# Nanobody substitutions against a beta-hydroxyacyl-ACP dehydratase

Target, a beta-hydroxyacyl-ACP dehydratase from Gammaproteobacteria: MDFRVPADHPSLPGHFPGRPVVPGVVLLDRVLEAIEAEGAPVGALRLPQAKFLRPLLPEETARIELQTQERRWRFRIFRGDELIASGEVAAE

Starting binder, a 116-residue nanobody (VHH): EVQLVESGGGLVQPGRSLTLSCAASGFLSRYDIVGWYRQAPGKQRELVAAIISGRKLYADSVKGRFTISRDNAKNSIYLQMNSLRPEDTALYYCAAARSSSGTFYWGQGTQVTVSS

Backbone model:
């Protein structure tokens, strides 16, 4: 699944100073969307692991790869060939 | 823009409960992502719980003990913390974000100290 987060105006109040970056929870939102496309889990989810290795900037295209094992989804997020985030979501 | 103010922290004994509240100064309904982070001394800030587009997500360390909720009519985000442990000692921050734009805000934090 490919996605892109549009640029917001960097001068908006409450934005992090310096470089605007896509927040980790927005990346997780896209991961949950990808999981739902394979079949929606019911109930609350666990996040056993999440690593945010490199920043994703607005307007950059990213790609999600999922590995599904019953009630567990391992995810990797790429910018081109570069891994920028990885982790695992589990149902329960 | 939204401003977020946490409250409800304090000093409590292990095994007790606390409820954290987060008051938003604007329309919380504009933010489809809300969450709670914590930072213990000498450690990095970590996500504790979130509601991401209607789905609740919890760190393994708090699953089954903490419950996140939101009330858009009251512009408030809550964290119910049960069975508190000394390792839950941290500064707790609430946050709000929009998944569509990457807009992100968090507050100044409220201290939770779990000690006998």

In the starting complex, the binder's CDR1 and CDR2 met the target helix carrying Val25, Asp29 and Glu36. CDR2 also paired with the target strand at Leu45 to Leu47, while CDR3 reached target loops around Asp8 and Pro23. Numbering is sequential along each chain and follows no antibody scheme.

All structures and binding outcomes here were computed predictions, and none was measured. Each candidate was compared with the parent sequence, the best design up to that point.

## p.Ser99Pro

Binder Ser99, in CDR3, lay against target Asp29 and hydrogen-bonded through its backbone to target Arg30. The predicted effect of proline was a large impairment.

Pro99 kept the hydrogen bond and lost the Asp29 contact, which binder Ile33 picked up. These changes hardly explained the penalty, though proline's ring may have strained the loop.

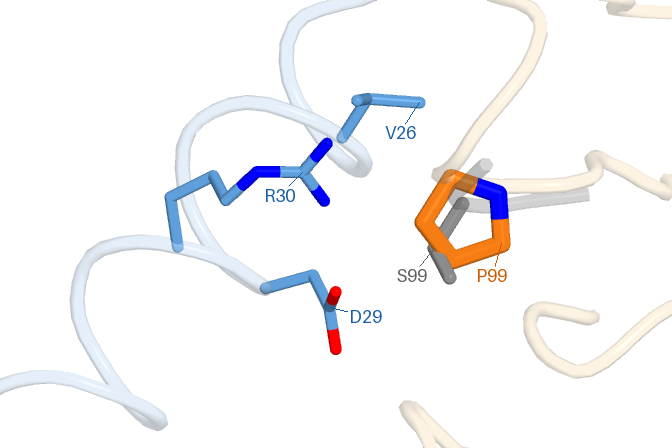
Close-up of p.Ser99Pro, with the old side chain gray, the new one orange, and target Val26, Asp29 and Arg30 blue. Here and below, any dashes link polar atoms that lie close in one sampled model; some don't hold up in repeat predictions, and the text doesn't count them.

## p.Ser101Ile + p.Phe104Ala

In CDR3, binder Ser101 touched target Asp8, and binder Phe104 covered target Pro23 and Val25. In the model, this candidate looked like a worse binder than the parent sequence.

Ile101 only grazed the target, and Ala104 reached Pro23 alone. Losing a hydroxyl near an acid or shrinking a nonpolar side chain could each have been responsible.

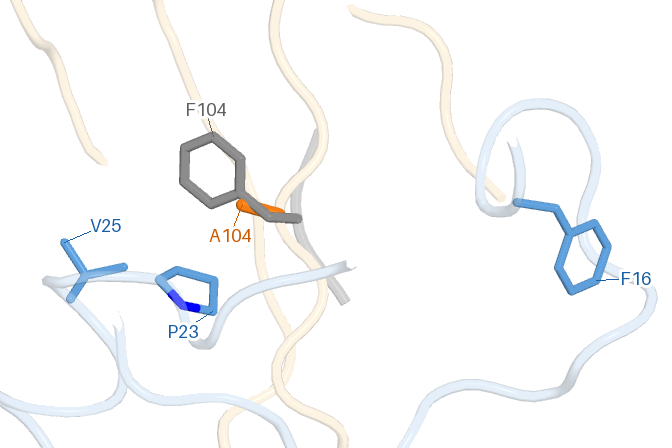
Close-up of p.Phe104Ala with target Phe16, Pro23 and Val25.

## p.Ala97Arg

Binder Ala97, early in CDR3, made glancing contact with target Val25. With arginine there, the interface was predicted to bind far worse.

The binder could not be placed reliably, leaving no contacts to interpret. A long, charged side chain probably fitted poorly beside this nonpolar patch.

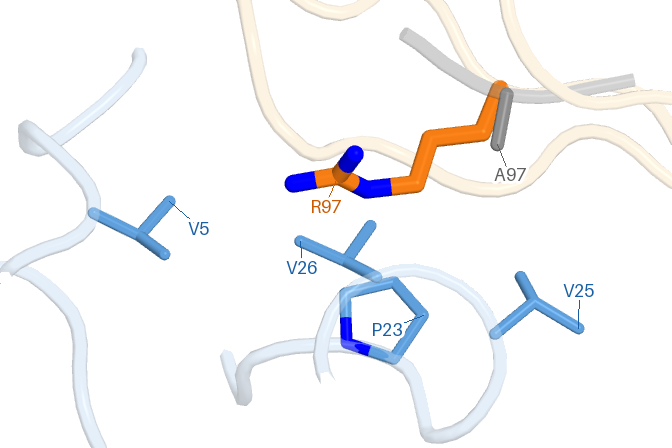
The p.Ala97Arg candidate laid onto the parent's pose, with target Val5, Pro23, Val25 and Val26.

## p.Ile33Lys

Binder Ile33, in CDR1, rested on target Val25 and Val26. The computed verdict on lysine was a severe impairment.

Lys33 still met both valines and formed a salt bridge with target Asp29, but the pose shifted. Binder Leu47 left target Val25, and binder Ile52 left target Leu32. The salt bridge apparently could not repay the cost of placing a charge against hydrophobic surface.

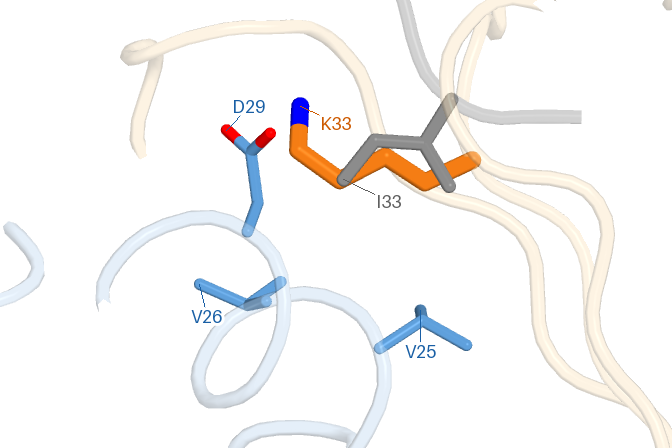
Close-up of p.Ile33Lys with target Val25, Val26 and Asp29.

## p.Leu57Tyr + p.Thr103His

Binder Leu57, in CDR2, lay along target Leu45, Arg46 and Leu47, while binder Thr103, in CDR3, hydrogen-bonded to target Asp8. As modelled, the candidate looked like a much poorer binder than the parent sequence.

No dependable complex emerged. Tyrosine may have crowded the strand, or histidine may have broken the bond to Asp8.

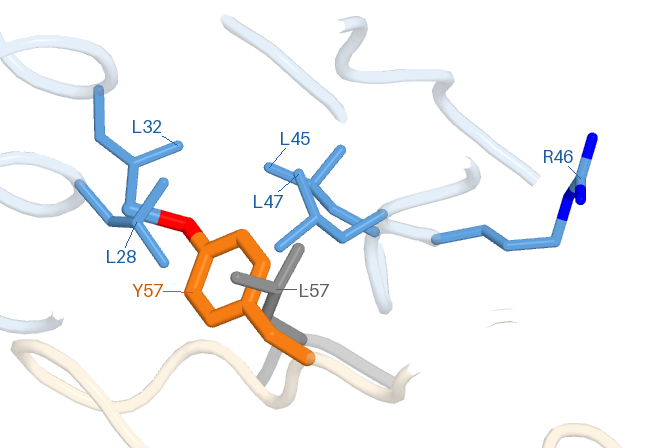
Close-up of p.Leu57Tyr with target Leu28, Leu32 and Leu45 to Leu47.

## p.Lys56Leu + p.Leu57Gln

Binder Lys56 touched target Ala44 and paired backbone to backbone with target Leu45, next to binder Leu57 on the same target strand. The resulting interface was expected to bind much more weakly.

Its geometry was uncertain. Putting polar glutamine among the target's leucines was a plausible cause, although the loss of lysine could also have mattered.

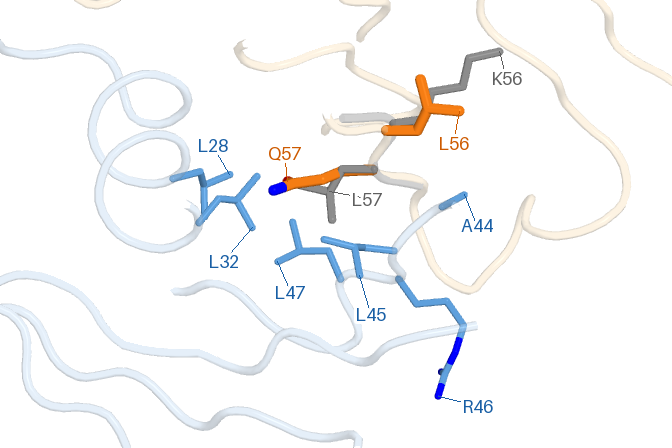
The p.Lys56Leu + p.Leu57Gln candidate laid onto the parent's pose, with target Leu28, Leu32 and Ala44 to Leu47.

## p.Arg55Asn

Binder Arg55, in CDR2, formed a salt bridge with target Glu36 and a hydrogen bond to the backbone of target Pro41. The prediction for asparagine was a major impairment.

Asn55 touched target Leu32 and hydrogen-bonded to Glu36, but the salt bridge and the Pro41 bond were gone. A short, neutral amide seemingly could not replace arginine's reach and charge beside this acidic helix face.

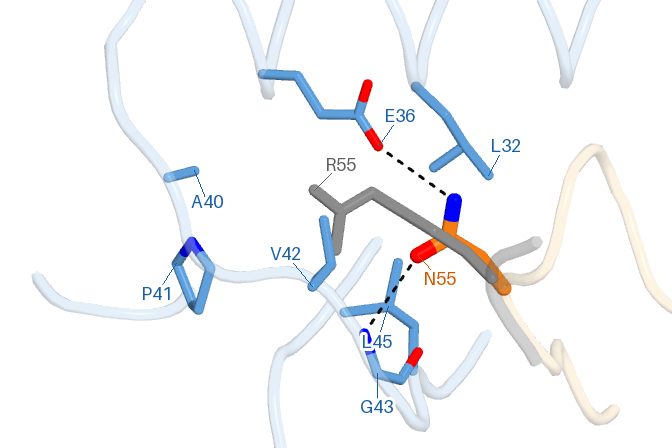
Close-up of p.Arg55Asn with target Leu32, Glu36 and Pro41.

## p.Gly102Pro

Binder Gly102, in CDR3, only skimmed target Val5, Pro23 and Val26. In the model, the proline candidate looked like a better binder than the parent sequence, and it became the new parent.

Pro102 settled against target Ala7, Asp8 and Pro58, and binder Asp32 no longer sat near the like charge of target Asp29. The ring probably supplied contact surface that glycine lacked and may have steadied the loop.

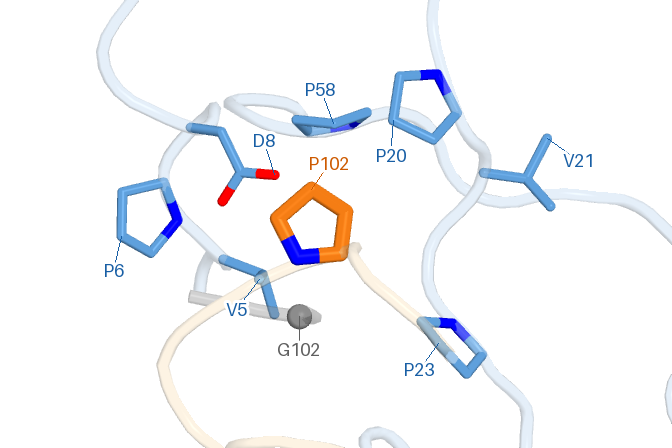
Close-up of p.Gly102Pro with target Val5, Asp8, Pro23 and Pro58.

## p.Ser100Asn

Binder Ser100, in CDR3, was in faint contact with target Val5, Pro6 and Arg30. With asparagine, the interface was predicted to bind better, and the substitution was carried forward.

Asn100 leaned on Pro6 and hydrogen-bonded to Arg30, suggesting that the longer polar side chain spanned a gap that serine could not. Contact with target Asp29 passed from binder Ser99 to binder Ile33.

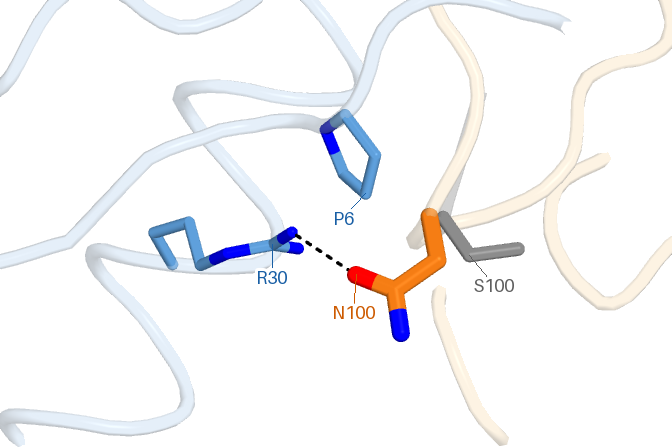
Close-up of p.Ser100Asn with target Pro6 and Arg30.

## p.Ser53Phe

Binder Ser53, in CDR2, hydrogen-bonded to target Asp29. The modelled effect of phenylalanine was a large impairment.

The binder found no trustworthy position. Phenylalanine has no hydroxyl to offer the carboxylate, and its bulk probably obstructed the approach to the helix.

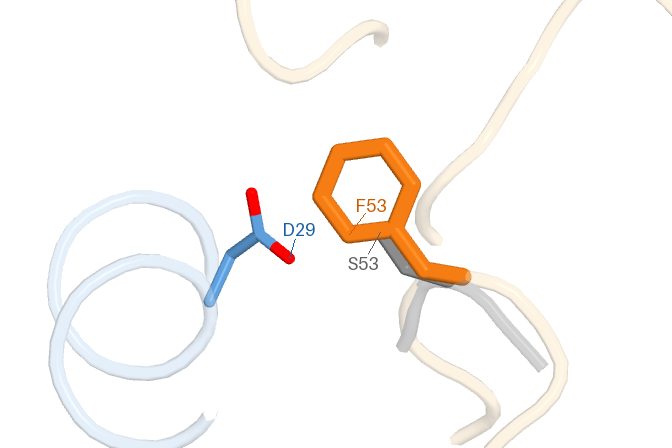
The p.Ser53Phe candidate laid onto the parent's pose, with target Asp29.

## p.Ile33Tyr + p.Tyr58Phe

Binder Ile33 contacted target Val25, Val26 and Asp29. Binder Tyr58, in CDR2, touched target Ala44 and shared backbone hydrogen bonds with target Leu45 and Leu47. By prediction, this candidate looked far worse than the parent sequence.

Its placement was unresolved. Since phenylalanine can make the same backbone bonds, crowding by Tyr33 seemed the likelier cause, but neither substitution was tested alone.

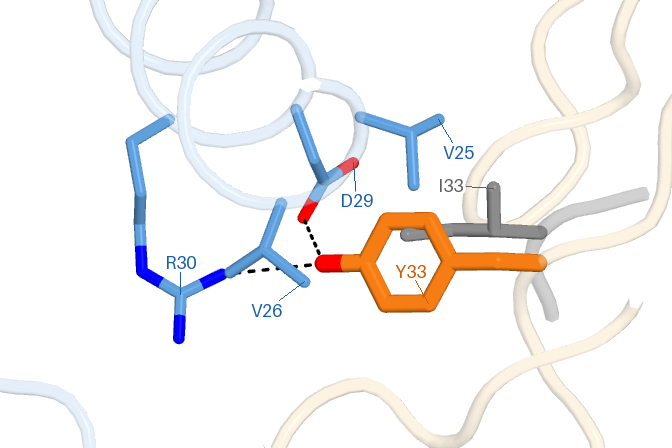
Close-up of p.Ile33Tyr with target Val25, Val26, Asp29 and Arg30.

## p.Ser101Thr + p.Pro102Leu

Binder Ser101 by then hydrogen-bonded to target Asp8, and binder Pro102 sat against target Ala7, Asp8 and Pro58. The altered interface was computed to bind far worse.

Thr101 lost that bond, while Leu102 met target Asp8, Pro20, Val22 and Pro58. Binder Asn100 also lost its bond to target Arg30. Added bulk at either position may have displaced the loop's polar groups.

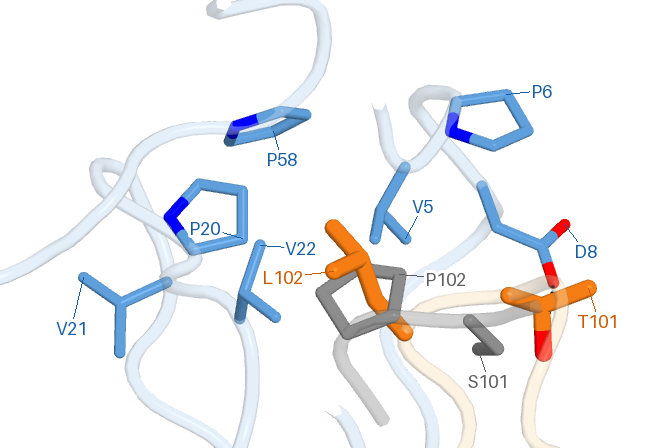
Close-up of p.Ser101Thr + p.Pro102Leu with target Asp8, Pro20, Val22 and Pro58.

## p.Ile52Leu + p.Phe104Ile

Binder Ile52, in CDR2, touched target Asp29 and Leu32, and binder Phe104 lay over target Pro23 and Val25. The predicted effect was an improvement, and both substitutions entered the parent sequence.

Leu52 additionally reached target Leu28, whereas Ile104 kept only Pro23. Binder Arg55 gave up its bond to target Pro41 but gained a salt bridge with Asp29 and contact with Leu32. A closer fit of CDR2 to the helix was a plausible reason, though neither substitution could be credited alone.

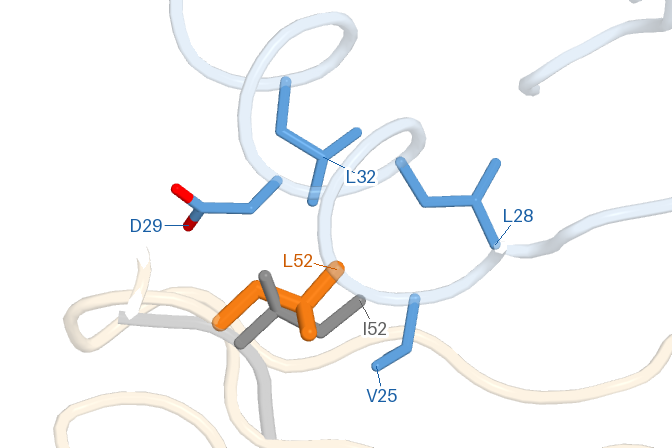
Close-up of p.Ile52Leu with target Val25, Leu28, Asp29 and Leu32.

## p.Arg98Tyr + p.Pro102Glu

In CDR3, binder Arg98 brushed target Asp8 and Val26, while binder Pro102 contacted target Ala7, Asp8 and Pro58. As modelled, the candidate looked like a weaker binder than the parent sequence.

Tyr98 scarcely reached Val26. Glu102 retained proline's partners, added target Pro20 and hydrogen-bonded to the Asp8 backbone, but brought its negative charge near that aspartate. Repulsion, perhaps compounded by removing the arginine, may have outweighed the added contacts.

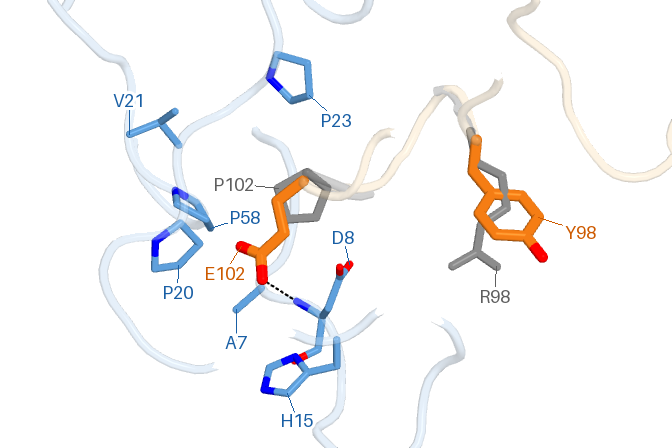
Close-up of p.Arg98Tyr + p.Pro102Glu with target Ala7, Asp8, Pro20 and Pro58.

## p.Ser99Asn

Binder Ser99 still made its backbone hydrogen bond to target Arg30. With asparagine, the interface was predicted to bind about as well as before, and the parent sequence was retained.

Asn99 preserved that bond and added another to target Asp29. The gain may have been offset by the cost of stripping water from both polar groups.

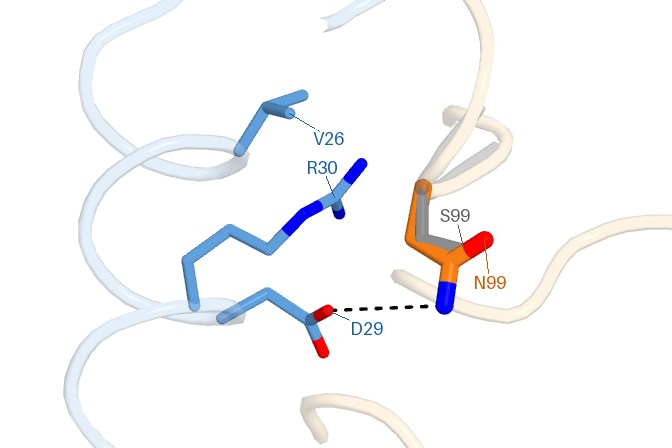
Close-up of p.Ser99Asn with target Val26, Asp29 and Arg30.

## p.Pro102Thr + p.Ile104Leu

Binder Pro102 lay against target Ala7, Asp8 and Pro58, and binder Ile104 against target Pro23. The computed verdict was a probable wash, so neither substitution was kept.

Thr102 contacted target Val21, Val22 and Pro58, and Leu104 stayed on Pro23. A compact, uncharged residue at binder position 102 apparently could trade one set of loop contacts for another.

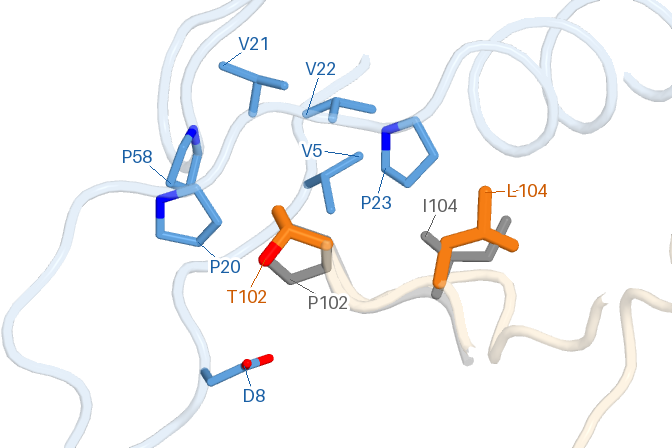
Close-up of p.Pro102Thr + p.Ile104Leu with target Val21, Val22, Pro23 and Pro58.

## p.Ile52Leu + p.Ser100Asn + p.Gly102Pro + p.Phe104Ile

The best design overall combined these substitutions. It was predicted to bind far better than the start, with a confidently modelled interface.

Final sequence: EVQLVESGGGLVQPGRSLTLSCAASGFLSRYDIVGWYRQAPGKQRELVAAILSGRKLYADSVKGRFTISRDNAKNSIYLQMNSLRPEDTALYYCAAARSNSPTIYWGQGTQVTVSS

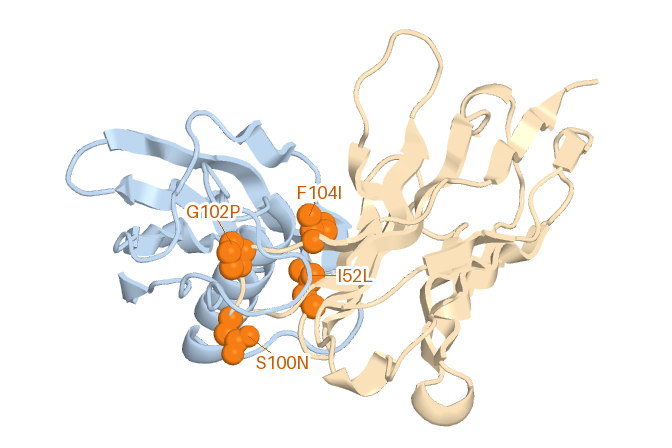
The whole final complex, with the target pale blue, the binder pale orange, and side chains that differ from the start as orange spheres.

## What this target wanted from a binder

At the target helix, the predictions favored aliphatic side chains at binder positions 33 and 52, a small hydrogen-bond donor at 53 for target Asp29, and arginine at 55 bridging target Asp29 and Glu36. Along the target strand, the favored designs kept backbone pairing through binder residues 56 and 58, leucine at 57, and a salt bridge from binder Asp60 to target Arg46.

In the binder's CDR3, the predictions favored Ser101 and Thr103 facing target Asp8, a compact neutral residue at 102, and isoleucine or leucine at 104 over target Pro23. Serine and asparagine both served at 99. Asparagine was preferred at 100, although its contacts did not persist in the final model.

The predictions disfavored positive charge at binder positions 33 and 97, an aromatic ring at 53, a short neutral residue at 55, and proline at 99. On the weaker evidence of paired substitutions, they also argued against tyrosine at 33, replacing Leu57, branched residues at 101, and leucine or glutamate at 102.